The target is osmotically-inducible protein Y from Betaproteobacteria.

Target sequence: MNGSRTIKRYGAATALLACMSLGVLGGCASNDPRRSVAESVDDAAITAKVKAALVGDPELKASDINVETVQGVVQLSGFVSSAESVATAATVARTVKGVKSVRNDLRLK

Starting antibody Fv, with its heavy chain (HC) and light chain (LC) each numbered sequentially: VH: QVQLQESGPGLVKPSETLSLTCTVSGFSISKNLWHWVRQAPGKGLEWLGVIKGSGFTKYNTPFTSRLTISVDTSKNQFSLKLSSVTAADTAVYYCARAKYSPIDHWGQGTLVTVSS VL: EIVLTQSPDFQSVTPKEKVTITCRASQSIQFLLHWYQQKPDQSPKLLIKHASSLASGIPSRFSGSGSGTDFTLTINSLEAEDAATYYCQQDNQFPFTFGQGTKLEIK

Modelled complex:
């Protein structure tokens, strides 16, 4: 019976940047330790920087590439038109400040 | 075409600093990733590190305390300094280029011998 | 650190035969596995990029396959000039690493 997590959470989404601005409204468990709020903000900043770097590369179609970041690990997903784009996207992401590693799940169309 | 040429002393004394320069022609050093790779005699290839622009470097773990890679954009060159060398640092040293991935151009290599 | 283990370390091969060299990564590297050829006293030369894409100017008897952790370099109809040492290399994550090499000799 000790699996009780009484934390008011919007799932993992309460750790997202947008959800953290709303977390004050759910303060009924004010002493609950929140999971990695600082890490969630850092991850959102990394995601934004990676997306900007991908947009800035003329050989990539950044709209085909989804970017998620968890604890400095960037995941790339989506469908791209060439093996070079798969590799380029991973390398661009890897050189962004704060990225610890890249999980490249991009697929060829 | 992109061409890379290593230069520097071929003999370095133990405990001193190994210093090499790679001169790049056919492309601006301010773009791309610029690597150093070495090969001890009769052995395999060992990645040492990479530089991109003036703000990003990454070194292989055993070298983090001894290795510095730097760029001189005015000369279109990048350089390697490896401090406190021993006989184990005797190798052919290659500079190399990658647009992003993979390394696709290599210098011809320069042998550096660490000996008294 | 990602360890790349090649097999075999050494192979003596008759011309015209098919040669297969494997590279096994200690964890997934997706497609970010490249093959290089190094002849004695020469710099490495890129053969295969991104697991399966032939580099510019490389003969079509060379091919690459695999993804994740298991990769293969194939030489269909070996020629005498293919005697060299072959290395796999990953750039999926730092530090970048090479396999230990596979030396091919001609019988």
């Amino acid at each position: 019976m000790n699996g009780s997590r009484t934390i008011k959470r919007y799932g993992a989404a309460t750790a997202l940047l947008a959800c953290m601005s709303l977390g004050v409204l759910g303060g009924c468990a004010s002493n609950d330790p929140r999971r990695s709020v600082a890490e969630s903000v850092d991850d959102a900043a990394i995601t934004a920087k990676v997306k900007a770097a991908l947009v800035g590369d003329p050989e990539l179609k950044a709209s085909d590439i989804n970017v998620e970041t968890v604890q400095g690990v960037v995941q790339l997903s989506g469908f791209v038109s060439s093996a070079e784009s798969v590799a380029t996207a991973a390398t661009v992401a890897r050189t962004v400040k704060g990225v610890k590693s890249v999980r490249n799940d991009l697929r060829l169309k | 075409q992109v061409q890379l040429q290593e230069s520097g002393p071929g003999l370095v004394k133990p405990s001193e600093t190994l210093s090499l320069t790679c001169t790049v022609s056919g492309f601006s050093i301010s773009k791309n990733l610029w690597h150093w790779v070495r090969q001890a005699p009769g052995k395999g290839l060992e990645w040492l590190g990479v530089i991109k622009g003036s703000g990003f470097t990454k070194y292989n773990t055993p070298f983090t305390s001894r290795l510095t890679i730097s760029v001189d954009t005015s000369k279109n060159q990048f350089s390697l300094k490896l401090s406190s060398v021993t006989a184990a640092d005797t190798a052919v040293y290659y500079c190399a280029r990658a647009k992003y991935s993979p390394i696709d151009h290599w210098g011809q290599g320069t042998l550096v011998t660490v000996s008294s | 650190e990602i360890v790349l283990t090649q097999s075999p370390d050494f192979q003596s091969v008759t011309p015209k035969e098919k040669v297969t060299i494997t590279c096994r990564a200690s964890q997934s590297i997706q497609f970010l596995l490249h093959w290089y050829q190094q002849k004695p006293d020469q710099s490495p030369k890129l053969l295969i990029k991104h697991a399966s894409s032939l580099a510019s100017g490389i003969p079509s008897r060379f091919s690459g396959s695999g993804s994740g952790t298991d990769f293969t370099l194939t030489i269909n109809s070996l020629e005498a000039e293919d005697a060299a040492t072959y290395y796999c290399q990953q750039d999926n994550q730092f530090p970048f690493t090479f396999g230990q090499g596979t030396k091919l000799e001609i019988k």

All structures and effects on binding come from a computer model rather than from measurement.

Round 1 tries HC K99N + LC N92E. HC Lys99, in CDR-H3, forms a salt bridge with target Glu59, and LC Asn92, in CDR-L3, makes a backbone hydrogen bond to target Arg94. In terms of predicted binding, the pair makes the antibody inferior to the starting design. The variant has no reliable pose from which to read new contacts. Losing the positive charge opposite Glu59 is a plausible cost, but the effects of the two substitutions cannot be separated.

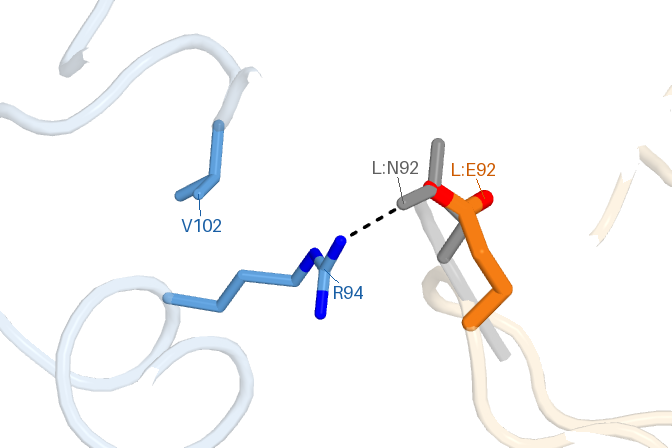
LC N92E is shown with target Arg94 and Val102, with the old side chain in gray, the new one in orange and target residues in blue. Dashes in these pictures mark polar contacts in a single prediction; the text counts only contacts that most of the models share.

Round 2 makes LC F31I in CDR-L1, where the phenylalanine rests against Val86 on a target helix. One would expect this variant to bind more weakly than the starting design. Its placement on the target is uncertain. Isoleucine is still hydrophobic but is shorter and branches close to the backbone, so it may fit less well among these particular neighbours.

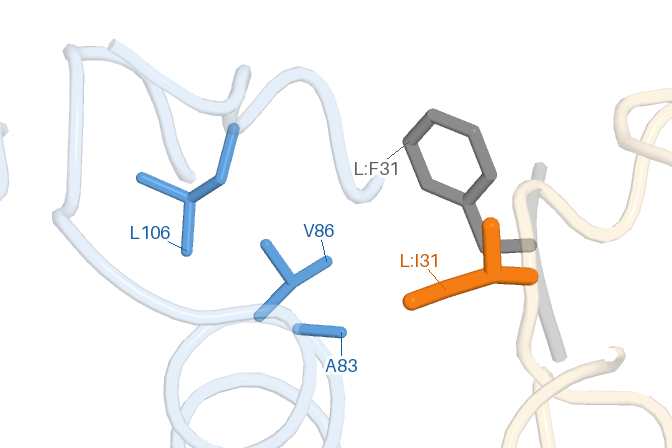
LC F31I is shown with target Ala83, Val86 and Leu106.

Round 3 reverses a charge with HC K58E, at a CDR-H2 lysine that has no consistent contact with the target. The variant is predicted to be a weaker binder than the starting design. No dependable pose emerges, and the contacts do not explain the result.

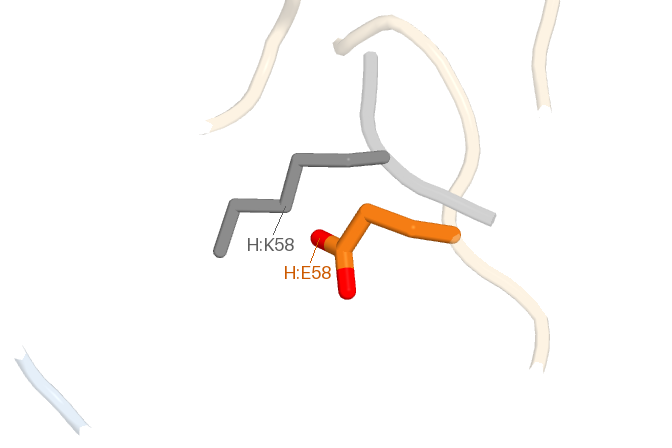
HC K58E is shown with no target residue near enough to be drawn.

Round 4 tests LC Q93H, at a CDR-L3 glutamine that only grazes target Arg94. With this substitution, the modelled association seems to deteriorate relative to the start. The histidine cannot be placed with confidence. Its rigid ring might disturb the adjacent LC Asp91 and Asn92, both of which make backbone hydrogen bonds to that arginine.

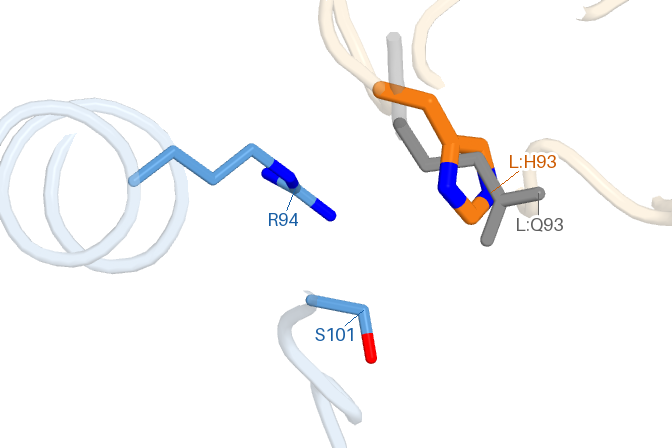
LC Q93H is shown with target Arg94 and Ser101.

Round 5 makes HC K99Y, replacing the lysine that pairs with Glu59 in a target loop. In terms of computed binding, this presumably leaves the antibody inferior to the starting design. The model does not settle on a bound arrangement. Tyrosine, like the asparagine of round 1, carries no positive charge, which suggests that the salt bridge is worth keeping.

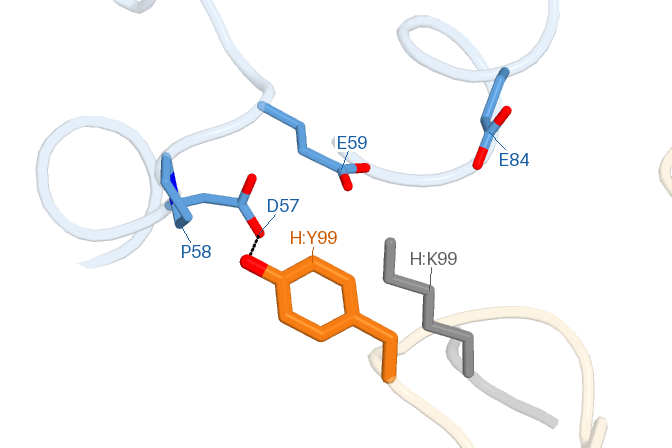
HC K99Y is shown with target Asp57, Pro58, Glu59 and Glu84.

Round 6 combines HC K52L + LC F31Y. HC Lys52, in CDR-H2, brushes target Thr95, while LC Phe31 lies against target Val86. One would expect the variant to bind more weakly than the starting design. Its contacts are too uncertain to describe. One substitution removes a charge at the edge of the interface and the other brings a hydroxyl to a nonpolar patch, and either could be responsible.

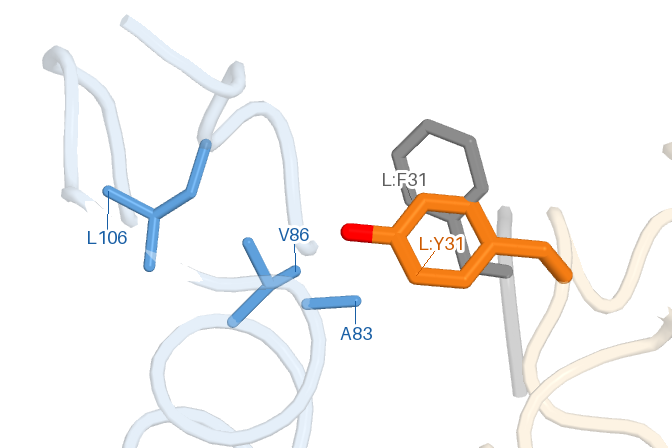
LC F31Y is shown with target Ala83, Val86 and Leu106.

Round 7 pairs HC F56N + LC L32F. HC Phe56, in CDR-H2, leans on target Thr95, and LC Leu32, in CDR-L1, covers target Ala87. The variant is predicted to be a weaker binder, so the start remains the best design so far. There is no trustworthy pose to inspect. Asparagine may give up useful packing surface, phenylalanine may crowd the helix where leucine fits, or both.

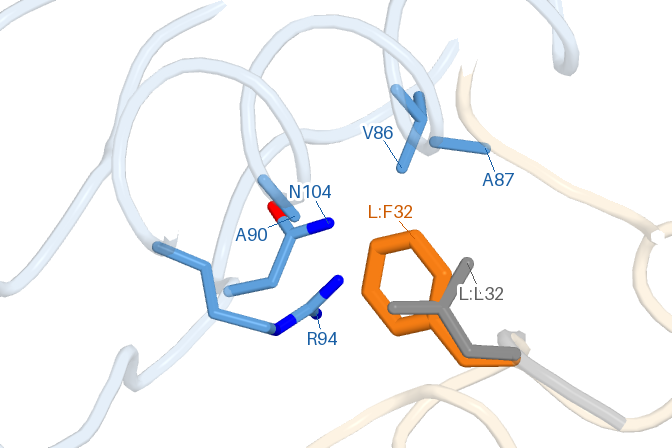
LC L32F, laid onto the earlier design's pose, is shown with target Val86, Ala87, Ala90, Arg94 and Asn104.

Round 8 makes LC F94Y in CDR-L3, where the phenylalanine ring lies against target Arg94. With this substitution, the modelled association seems to improve, and the variant becomes the best design so far. LC Tyr94 packs against the same arginine. Aromatic rings generally suit arginine's flat, positively charged end, and the hydroxyl might suit its polar surroundings, but no new contact accounts for the gain.

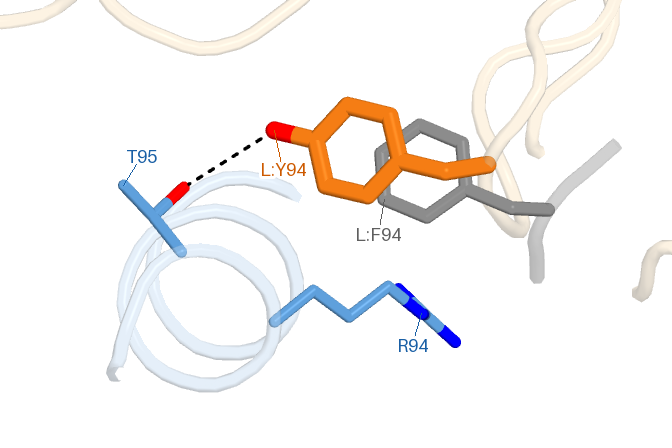
LC F94Y is shown with target Arg94 and Thr95.

Round 9 tries LC F31I on the design that now carries LC Tyr94, again replacing the ring that meets target Val86. In terms of predicted binding, the result is far inferior to the best design so far. The variant cannot be positioned reliably. As in round 2, the smaller, branched side chain may fit poorly in this setting, and the change in CDR-L3 evidently does not compensate.

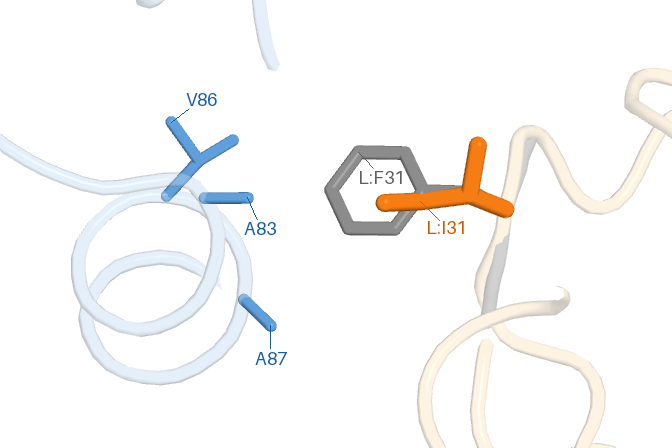
LC F31I, laid onto the earlier design's pose, is shown with target Ala83, Val86 and Ala87.

Round 10 introduces HC L33F in CDR-H1, where the leucine only just reaches target Thr91 and Thr95. One would expect this variant to bind more tightly than the best design so far, and it is carried forward. HC Phe33 now packs against both threonines, and LC His50 gains a contact with target Ala83. The threonines sit one helical turn apart, and the broader ring probably spans them better than leucine does.

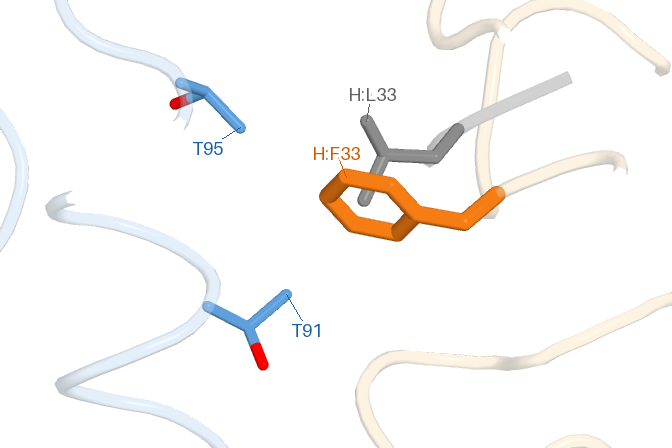
HC L33F is shown with target Thr91 and Thr95.

Round 11 tests HC F56Y, at a ring that by now contacts both Arg94 and Thr95 of the target. The variant is predicted to be about as effective a binder as the best design so far, which keeps HC Phe56. Tyrosine touches the same two residues. The shared ring appears to do the work, with the hydroxyl making little difference.

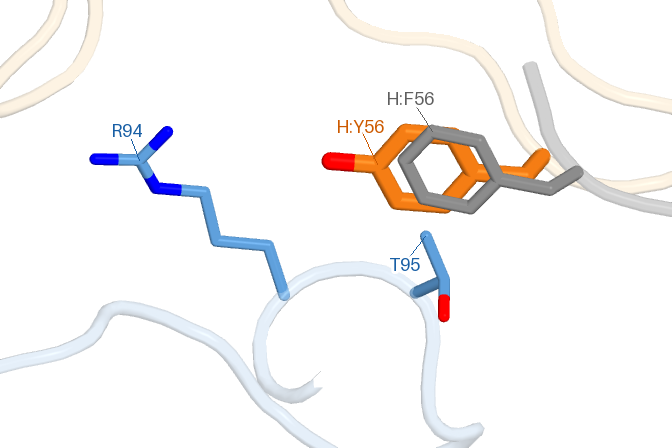
HC F56Y is shown with target Arg94 and Thr95.

Round 12 makes HC S101F in CDR-H3, where the serine lightly touches target Ala87 and Thr91. With this substitution, the modelled association seems to deteriorate sharply against the best design so far. No convincing complex results. The serine sits close to the face of the helix, so there is probably too little room for a phenyl ring.

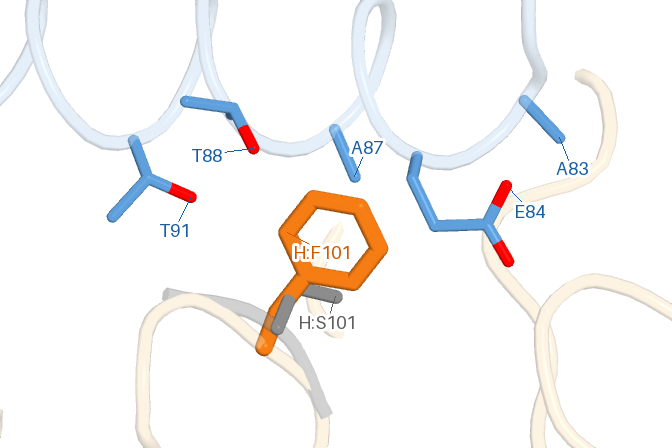
HC S101F, laid onto the earlier design's pose, is shown with target Ala83, Glu84, Ala87, Thr88 and Thr91.

Round 13 tries HC F56N by itself, exchanging the ring against target Arg94 and Thr95 for a small amide. In terms of computed binding, this presumably makes the antibody far inferior to the best design so far. Where the asparagine sits is unresolved. Since tyrosine is tolerated here, the likely loss is the broad aromatic surface, which a short polar side chain cannot supply.

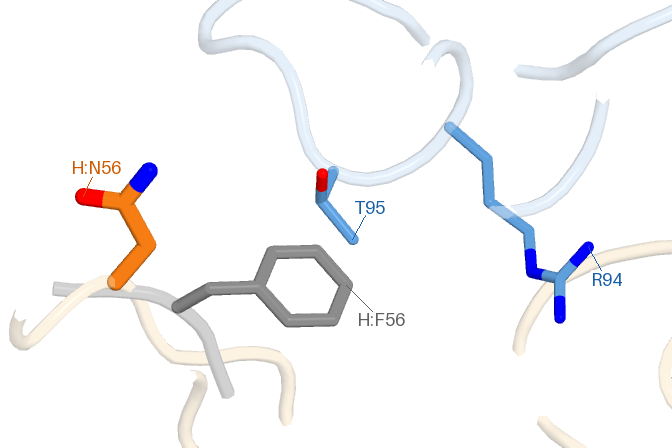
HC F56N is shown with target Arg94 and Thr95.

Round 14 changes adjacent CDR-L1 residues with LC Q30N + LC F31I. At this stage LC Gln30 hydrogen-bonds to the backbone of target Asn104 and Leu106, and LC Phe31 rests on target Ala83 and Val86. One would expect the variant to bind far more tightly than the best design so far, and both substitutions are carried forward.

LC Asn30 and Ile31 keep the same partners, so the contacts alone do not explain the gain. Shortening both side chains together may let the loop sit closer while preserving its hydrogen bonds and hydrophobic packing. LC F31I alone is unfavorable in rounds 2 and 9, so its effect may depend on context. However, those designs also lack HC Phe33, and LC Q30N is not tested alone, so neither substitution can take the credit.

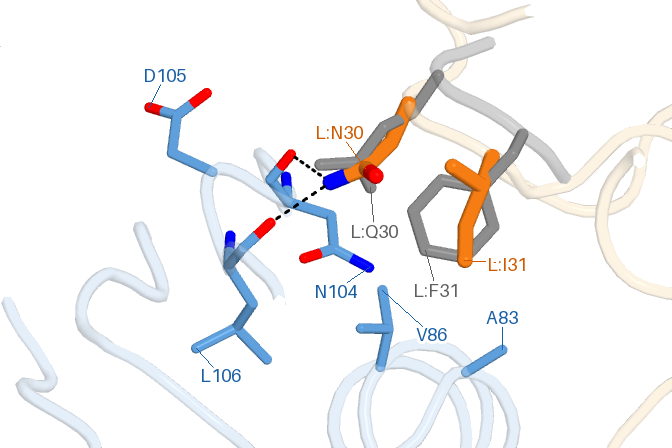
LC Q30N + LC F31I is shown with target Ala83, Val86, Asn104, Asp105 and Leu106.

Round 15 makes HC F33R, at the ring that spans target Thr91 and Thr95. The variant is predicted to be a much weaker binder than the best design so far. HC Arg33 retains only the contact with Thr91. Elsewhere, HC Phe56 loses its packing against target Arg94, and HC Lys99 and Tyr100 lose theirs against target Glu59. A flexible, charged side chain probably covers the threonine methyl groups poorly and may shift the heavy chain's position.

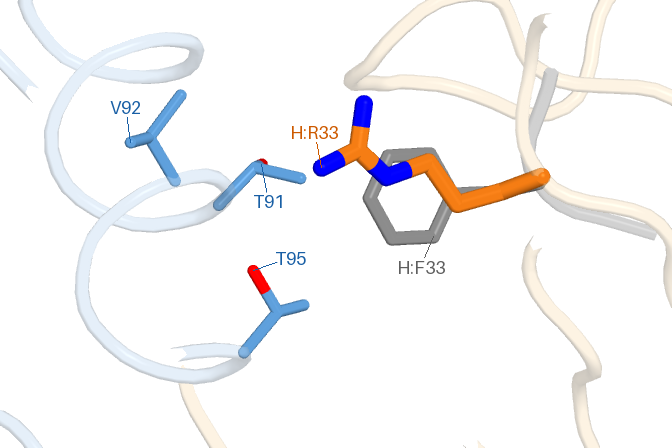
HC F33R is shown with target Thr91, Val92 and Thr95.

Round 16 applies LC Y94F, removing the hydroxyl from the ring beside target Arg94. With this reversal, the modelled association seems to hold, and the best design so far retains LC Tyr94. Phenylalanine lies against the same arginine. The advantage of tyrosine in round 8 is not apparent in this background, which suggests that the ring matters more consistently than its hydroxyl.

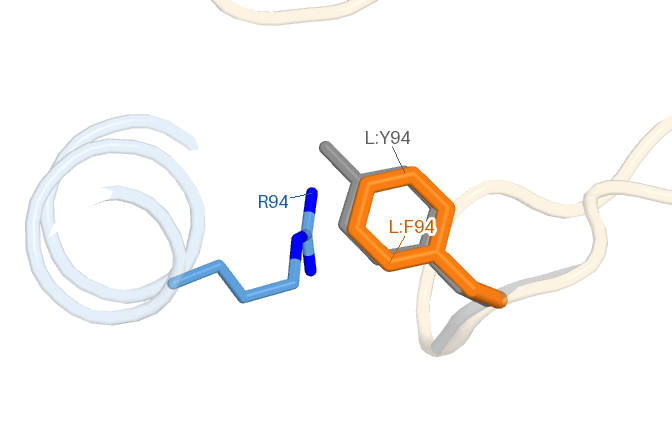
LC Y94F is shown with target Arg94.

Round 17 combines HC F33M + LC Y94R. HC Phe33 covers target Thr91 and Thr95, and LC Tyr94 rests against target Arg94. In terms of predicted binding, the pair makes the antibody far inferior to the best design so far. HC Met33 reaches only Thr91, while LC Arg94 still touches the target's arginine but brings two positive charges together. As in round 15, HC Phe56 no longer packs against target Arg94, nor HC Lys99 and Tyr100 against target Glu59. Charge repulsion and poorer coverage of the helix could both contribute.

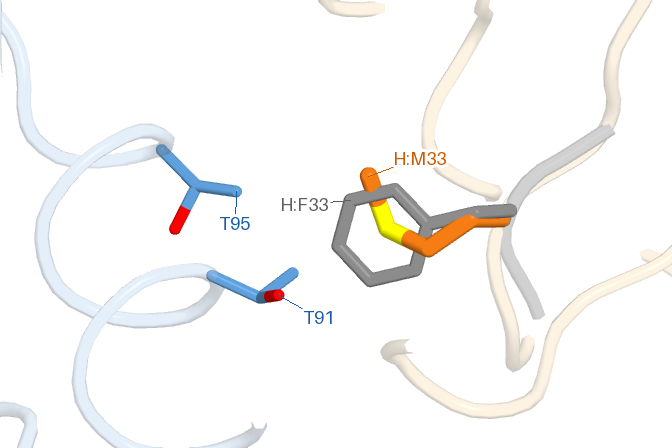
HC F33M is shown with target Thr91 and Thr95.

Round 18 tests LC K49G, at a framework lysine that makes no lasting contact with the target. One would expect the variant to bind about as tightly as the best design so far, and it is not adopted. Glycine does not engage the target either. LC Phe96 gains a contact with target Arg94, without evident benefit. The lysine side chain presumably contributes little to this interface.

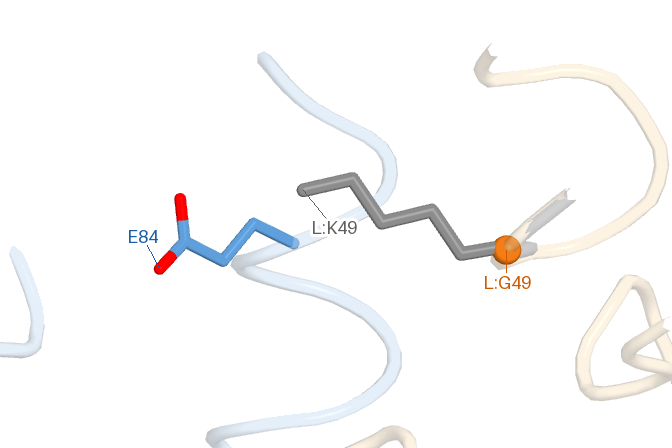
LC K49G is shown with target Glu84.

The best design overall is the one from round 14. It carries HC L33F + LC Q30N + LC F31I + LC F94Y, has a confidently modelled interface and is predicted to bind far better than the start.

Its sequence is: VH: QVQLQESGPGLVKPSETLSLTCTVSGFSISKNFWHWVRQAPGKGLEWLGVIKGSGFTKYNTPFTSRLTISVDTSKNQFSLKLSSVTAADTAVYYCARAKYSPIDHWGQGTLVTVSS VL: EIVLTQSPDFQSVTPKEKVTITCRASQSINILLHWYQQKPDQSPKLLIKHASSLASGIPSRFSGSGSGTDFTLTINSLEAEDAATYYCQQDNQYPFTFGQGTKLEIK

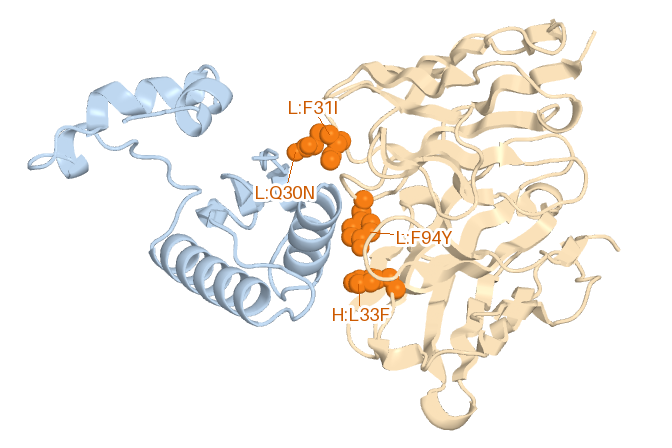
The final complex is shown with the target in pale blue, the antibody in pale orange and the side chains that differ from the start as orange spheres.

Against this target, the predictions favor a binder that covers the helix from Ala83 to Thr95 with aromatic and nonpolar side chains and adds polar contacts around it. At one end, target Thr91, Arg94 and Thr95 are best met by rings: phenylalanine at HC 33, and phenylalanine or tyrosine at HC 56 and LC 94. LC Asp91 and Asn92 add backbone hydrogen bonds to the same arginine. At the other end, LC Ile31, Leu32 and His50 together cover target Ala83, Glu84, Val86 and Ala87. The isoleucine is favored only in the design that also has HC Phe33 and LC Asn30, whose short amide bonds to the backbone of target Asn104 and Leu106.

The target's acidic loop appears to want a positive partner for Glu59, which HC Lys99 supplies. HC Tyr100, though never varied, links that loop to the helix by hydrogen-bonding to target Asp57 and packing against Glu59, Thr88, Thr91 and Val92. The predictions argue against removing the charge at HC 99, giving up the rings at HC 33 or HC 56, and placing a bulky residue at HC 101. They also disfavor glutamate at HC 58, histidine at LC 93 and, less certainly, a positive charge at LC 94 beside target Arg94.